The target is a bacterial cupin type-2 domain-containing protein.

Target sequence: MNVIRLKDAPTYHPPGHVDMRCLRVQGKEAGPSDGLVMNLCHLLPGGSTGMDASPVEKMYLVLEGRVTISNGETEVELDRWDSVRIAAHEPRLVENRTNVPATVLLAMPDPARPAPS

Starting antibody Fv, with each chain numbered sequentially: VH: QVQLVQSGAEVKKPGASVKVSCKASGYTSRPLGINWVRQAPGQGLEWMGWIIINYGFIDYAQKVQGRVTMTADTSTSTAYMDLRSLRSDDTAVYYCARFRNRYGDNGDDVWGQGTTVTVSS VL: DIVMTQTPLSLSVTPGQPASISCKSSQSRLLSNGKTNLYWYLQKPGQPPQLLIYEISNRASGVPDRFSGSGSGTDFTLKISRVEAEDVGIYYCMQATVPFRTFGQGTKVEIK

Folding the sequences together gives this model.
Amino acid sequence: MNVIRLKDAPTYHPPGHVDMRCLRVQGKEAGPSDGLVMNLCHLLPGGSTGMDASPVEKMYLVLEGRVTISNGETEVELDRWDSVRIAAHEPRLVENRTNVPATVLLAMPDPARPAPS
Amino acid sequence: QVQLVQSGAEVKKPGASVKVSCKASGYTSRPLGINWVRQAPGQGLEWMGWIIINYGFIDYAQKVQGRVTMTADTSTSTAYMDLRSLRSDDTAVYYCARFRNRYGDNGDDVWGQGTTVTVSS
Amino acid sequence: DIVMTQTPLSLSVTPGQPASISCKSSQSRLLSNGKTNLYWYLQKPGQPPQLLIYEISNRASGVPDRFSGSGSGTDFTLKISRVEAEDVGIYYCMQATVPFRTFGQGTKVEIK
């Protein structure tokens, strides 16, 4: 059992993110994991991941506010408790187009650990 | 409704380059992903890659990596496909397309009229 | 890399008779998420391709109900219940894993 209190969660800064604060809440620098990483990202108004793709799938869950998510073909607005799965190599943008802060949870495999087949 | 209008036919020599344009009009939603698909005479369809005009994000098909450059002008909603070091087997009709997304809320597929590129000595 | 294999490559049909085109994918796990991104296109002579079927079995706008798609896993089928003269052209299956697209080789449908 490994507990992370939010006040103690390590910060990390992904390339291309603008006006976002990202916290590692489990896995990687936040503690042991067998293959899962869980992150918490705060987005200021106008905050964005930029359009980019990942070698691993990602799942986003909106905890607070509203975000826009796009893969270049589909664009959707997600409210609190809405979620989306982004495939490996699928491009993704996560953007706060509102005038209030938003918060999302990101779950993903650890890229350094192969997923079970 | 989105319409895609392509530049006119081109005749080129081997070793030259060609730049095909694809102008989107009636664009009402973001993002605008423009795909390039070619078809050699009597052959099937081959996806070459795409560009998301608003963001400049690009993916190339592995077969054409290194010889193709896709660019966009966001202010004119125009995508470009530049193919270099042309060979006779690059003779094809080149289409641009915006595909229907999974939910259909970006509308049905829109295809350009095609641009014939002929590479001959 | 995903390979899409169509059979037959050519089909000659008496008007009013049914036609069936098979499409096989080399890899199922890239196509199966409960709803697979498998599409069917018709390219009439001298025209760009036009979408017929999206997500295996859904007809695009304006497509007659004589066209139907089915399949699962790696095996997919387009059926035309009664072929008409306007159905002449080349039929392609396509898989999509955004952004990537792979077309089958095409099936030429002719009236005899």

All structures and binding effects described here are computed predictions, and none has been measured in a laboratory.

The first mutant combines heavy P31->N, Y55->F and N106->E with light V98->Y. The bottom line is far poorer predicted binding than the starting design, which remains the running best. In that design, heavy Y55 in CDR-H2 rests on target M51 and L93, and heavy P31 grazes target S70, G72 and E75. Light V98 lies against target E73, which heavy N106 only just reaches. The mutant cannot be placed reliably on the target. An added negative charge near target E73, a bulkier light 98 or the lost hydroxyl at heavy 55 could each be responsible.

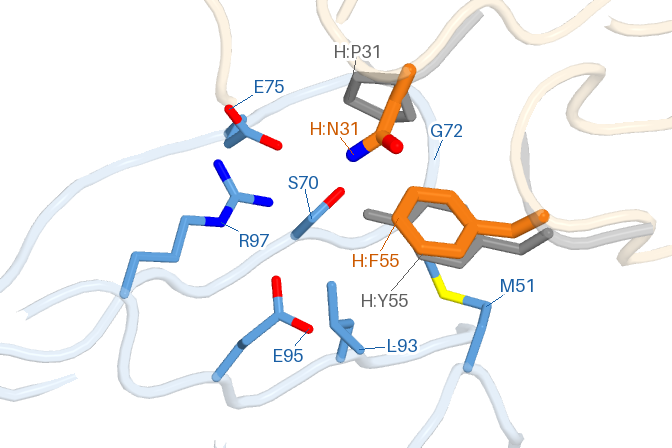
Heavy Y55->F and P31->N are laid onto the earlier pose, with old side chains gray, new ones orange and target residues, including M51, E75 and L93, blue. Dashes in these pictures mark polar contacts in a single prediction; the description keeps to bonds found in a majority of the models.

The light T97->M mutant is set against the running best, and its predicted binding is greatly inferior. This CDR-L3 threonine has no lasting contact with the target, yet methionine leaves the complex without a dependable arrangement. The contacts do not explain the loss.

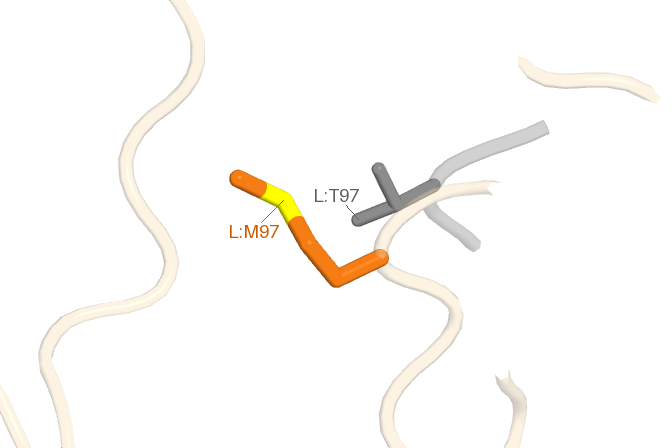
Light T97->M is shown with no target residue near enough to draw.

Trying heavy R30->H, P31->L, Y55->W and F99->K together, binding drops steeply, per the model. Heavy R30, P31 and F99 only skim the target, and heavy Y55 is the one firmly seated, on target M51 and L93. No trustworthy bound structure emerges. Tryptophan may be too large for that hydrophobic patch, but its effect cannot be separated from the others.

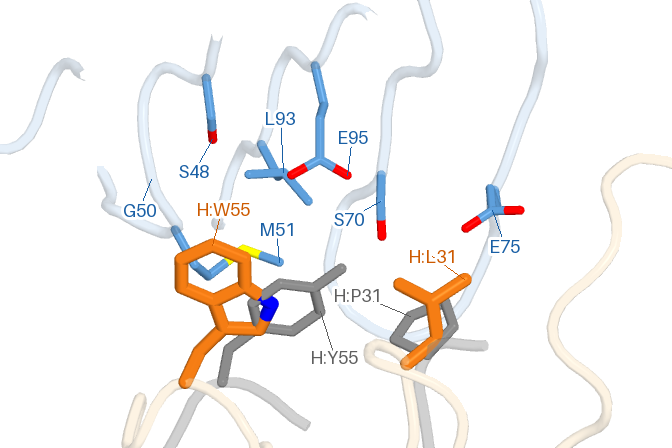
Heavy Y55->W and P31->L appear with target residues including M51, S70, E75 and L93.

In the heavy F57->M mutant, predicted recognition of the target is much poorer. The phenylalanine, in CDR-H2, lies across target loop residues M51, D52, A53 and P91, whereas the mutant finds no convincing fit. Methionine is also hydrophobic, but it is flexible and has no flat face. Aromatic rings stack well against proline, so this patch probably needs the ring's shape.

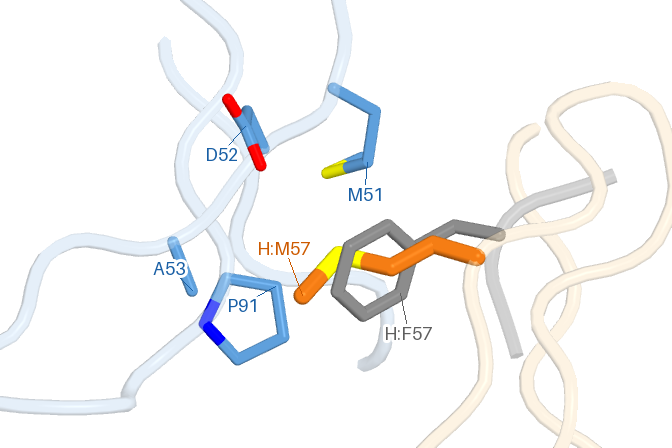
Heavy F57->M is shown beside target M51, D52, A53 and P91.

The bottom line on heavy F57->Y is improved predicted binding, and this mutant becomes the running best. Tyrosine keeps the packing against target M51, D52 and P91, though not A53, which supports the case for a ring. Its hydroxyl may suit the polar surroundings of target D52, but no new hydrogen bond appears to account for the gain.

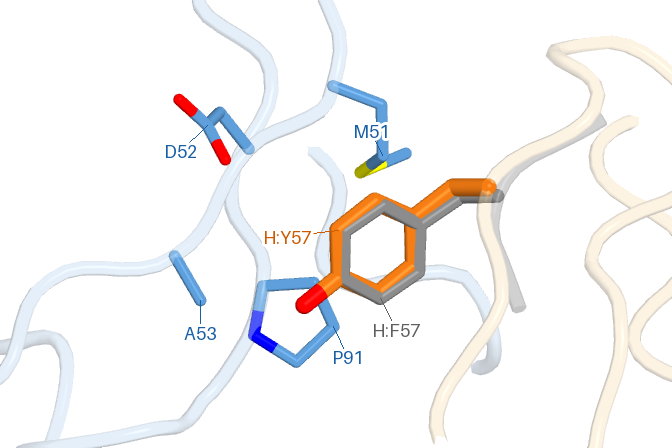
Heavy F57->Y is shown beside target M51, D52, A53 and P91.

Set against the running best, the heavy Y103->V mutant is far inferior in computed binding. The CDR-H3 tyrosine leans on target T74, and with valine there is no well-defined complex. A short side chain that branches right beside the backbone may fail to reach the threonine, or may alter the shape of CDR-H3.

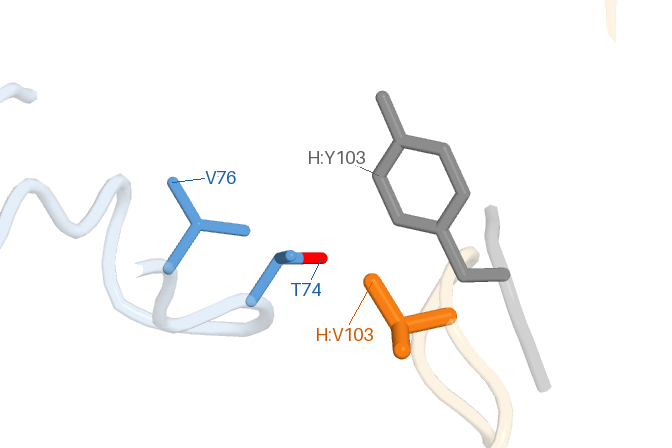
Heavy Y103->V appears with target T74 and V76.

With heavy P31->V, Y55->E and G104->N tried together, modelled binding falls sharply. In the running best, heavy P31 sits against target G72 and E75, heavy Y55 covers target M51 and L93, and heavy G104 has no stable partner. The mutant's placement is uncertain. Glutamate would bring charge to a hydrophobic patch, and losing glycine could restrict the bending of CDR-H3, but neither idea is tested alone.

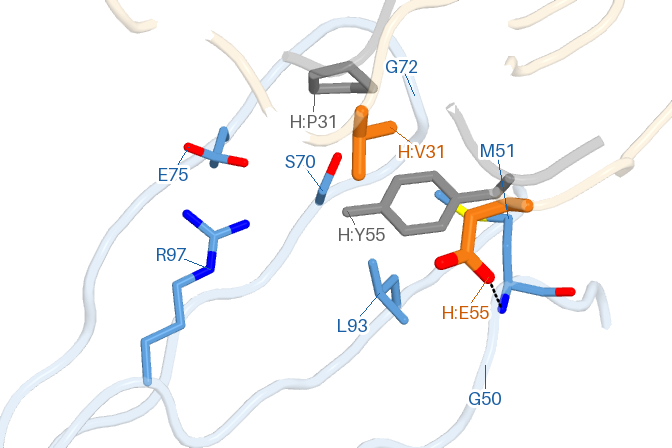
Heavy P31->V and Y55->E appear with target residues including M51, G72, E75 and L93.

In the mutant carrying heavy F99->D with light V98->L and P99->L, recognition is predicted to be much weaker. Beforehand, light V98 touches target E73 and E90, light P99 meets target P91, and heavy F99 brushes target E73. Afterwards, no reliable binding geometry is found. Aspartate could repel target E73, while removing a proline could loosen CDR-L3.

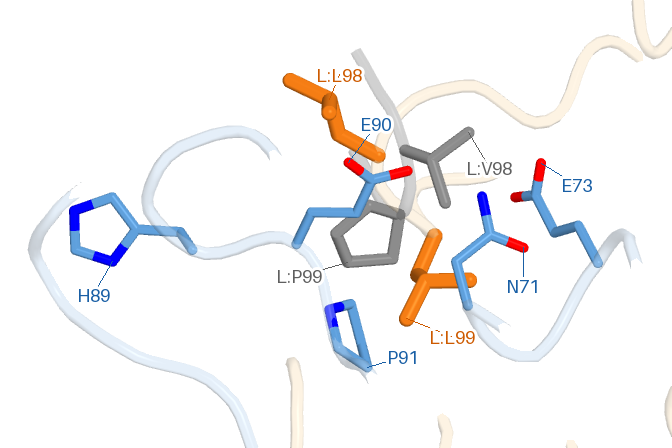
Light V98->L and P99->L are drawn with target residues including E73, E90 and P91.

For heavy P31->V, I52->V and Y103->L, the upshot is better predicted binding, and all three pass into the running best. Each keeps its predecessor's partners: heavy V31 lies on target G72 and E75, heavy V52 on target M51 and G72, and heavy L103 on target T74. Elsewhere, heavy R30 comes to rest against target R97, while light V98 lets go of target E90 and light F100 of target H89. This suggests a subtle refitting, with no single substitution clearly responsible. Heavy 103 evidently can do without a ring here, and leucine may have the reach that valine lacks. Heavy P31->V also appears in an earlier losing mutant, so a poor combination does not condemn every member.

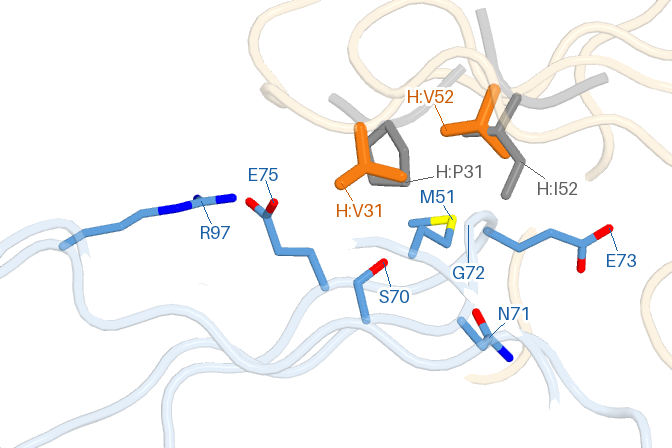
Heavy P31->V and I52->V are drawn with target residues including M51, G72 and E75.

The heavy Y57->W mutant is compared with the running best, and its expected binding is far inferior. The tyrosine's packing on target M51, D52 and P91 gives way to an unresolved complex. Tryptophan's fused rings are probably too bulky. Taken with the methionine result, this points to a site suited to a single six-membered ring.

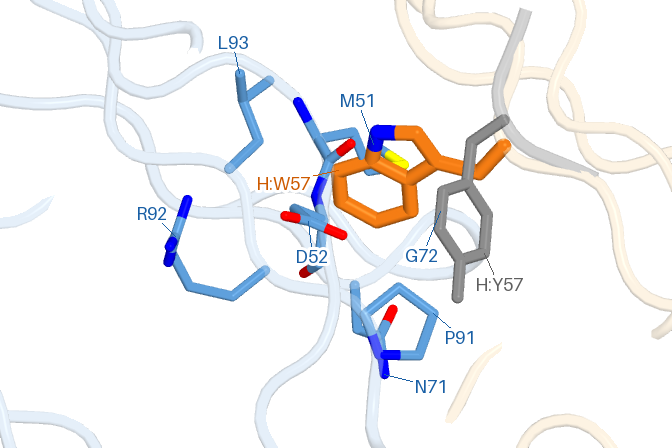
Heavy Y57->W is laid onto the earlier pose, among target residues including M51, D52 and P91.

When heavy G33->L, R100->V and L103->I are tried with light V98->T, binding plunges in the model. Heavy G33 and R100 lightly touch target G72 and E73 respectively, while heavy L103 rests on target T74 and light V98 on target E73. The mutant has no credible docked structure. Leucine may not fit where glycine sits, and isoleucine shares valine's early branching at heavy 103, though the cause stays open with four simultaneous changes.

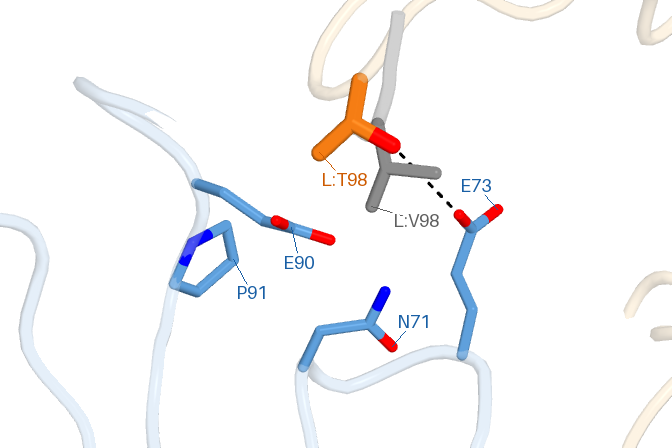
Light V98->T is shown with target N71, E73, E90 and P91.

In the heavy F99->M mutant, computed recognition is poorer. The phenylalanine's faint contact with target E73 disappears, and heavy N101 stops packing against target T74. New hydrogen bonds from heavy Y55 to target E75 and heavy D105 to target T74 do not compensate, nor does contact between heavy Y57 and target A53. The ring may matter mainly as a support for CDR-H3.

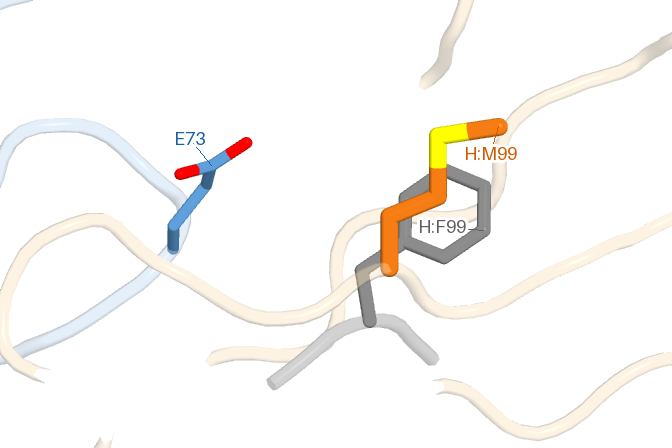
Heavy F99->M is shown with target E73.

The verdict on heavy N101->T with light L31->E, N33->D and V98->P is improved predicted binding, and all four join the running best. Heavy T101 still touches target E73, but gives up the asparagine's hydrogen bond to that residue's backbone and its packing on target T74. Neighbouring heavy R102 now engages target E73 through a backbone hydrogen bond and a salt bridge, and heavy Y57 picks up target A53. At light 98, proline trades target E73 for H89 and E90. In CDR-L1, light D33 newly grazes the oppositely charged target R85, while light 31 still has no steady partner. Better charge pairing at target E73 and a stiffer CDR-L3 are plausible reasons, but no substitution can be credited alone.

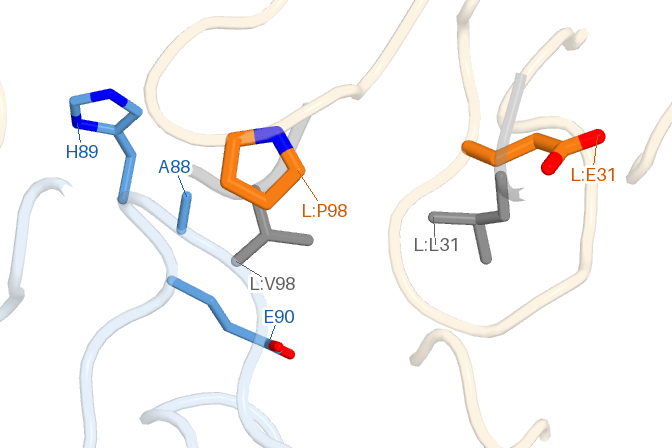
Light V98->P and L31->E appear with target A88, H89 and E90, with the old binder laid onto the new pose.

Weighed against the running best, the light R101->D mutant is inferior in predicted binding. The CDR-L3 arginine forms a salt bridge with target E73, whereas aspartate makes no lasting contact. Exchanging a complementary charge for a like one is the likely cause. The effect also spreads, as heavy R30 loses a salt bridge to target E95 and heavy D105 no longer packs against target T74.

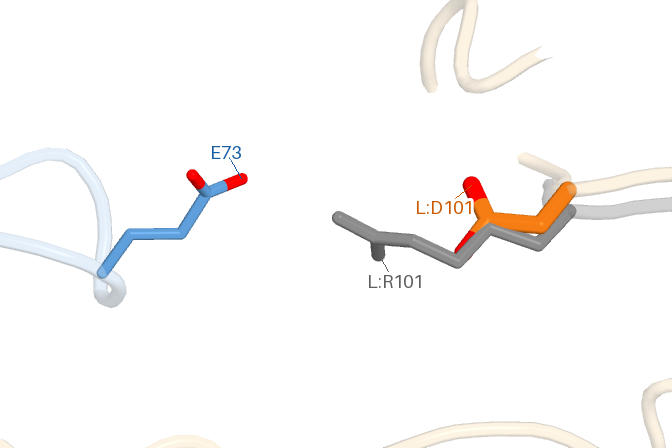
Light R101->D is shown with target E73.

Trying heavy V52->L with light S32->L and P98->Y, binding drops greatly, according to the model. Heavy V52 fits against target M51 and G72, light P98 against target H89 and E90, and light S32 skims target R85, A87 and E90. The mutant settles into no clear position. Every substitution adds bulk, so crowding is a reasonable guess. At heavy 52, however, leucine's shape is a likelier problem than its size, since the equally large isoleucine fits in the starting design.

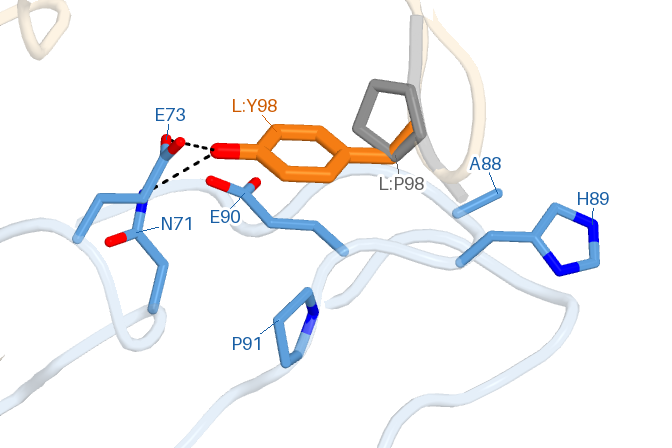
Light P98->Y is drawn with target residues including E73, H89, E90 and P91.

The best design overall carries heavy P31->V, I52->V, F57->Y, N101->T and Y103->L with light L31->E, N33->D and V98->P. It is predicted to bind far better than the starting design.

Final sequence: VH: QVQLVQSGAEVKKPGASVKVSCKASGYTSRVLGINWVRQAPGQGLEWMGWIVINYGYIDYAQKVQGRVTMTADTSTSTAYMDLRSLRSDDTAVYYCARFRTRLGDNGDDVWGQGTTVTVSS VL: DIVMTQTPLSLSVTPGQPASISCKSSQSRLESDGKTNLYWYLQKPGQPPQLLIYEISNRASGVPDRFSGSGSGTDFTLKISRVEAEDVGIYYCMQATPPFRTFGQGTKVEIK

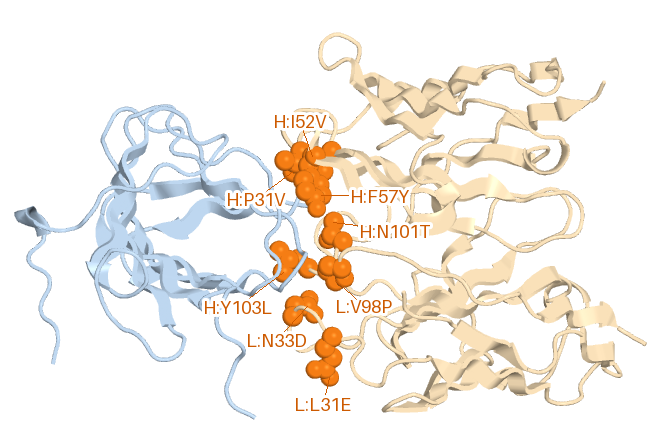
The whole final complex is shown with the target pale blue, the binder pale orange and side chains that differ from the start as orange spheres.

The predictions favor a binder that meets target E73 with positive charge and packs closely around its loop. Light R101 and heavy R102 supply the salt bridges, while heavy W50 covers target G72, E73 and P91. Compact side chains fit nearby, with valines at heavy 31 and 52, threonine at heavy 101, and prolines at light 98 and 99 against target H89, although the evidence for these comes from combined changes.

Around target M51, the predictions favor single aromatic rings. Tyrosine does best of those tried at heavy 57. Heavy Y55, never changed alone, covers target M51 and L93 and hydrogen bonds to target E95 and R97 in the final design, where heavy R30 also pairs with target E95. Against target T74, heavy 103 accommodates leucine or tyrosine, and heavy D105 adds a hydrogen bond.

The clearest things to avoid, by prediction, are a negative charge at light 101, methionine or tryptophan at heavy 57, and valine at heavy 103. Heavy F99 and light T97 are also best retained, since methionine at either weakens predicted binding even though they have little or no contact with the target.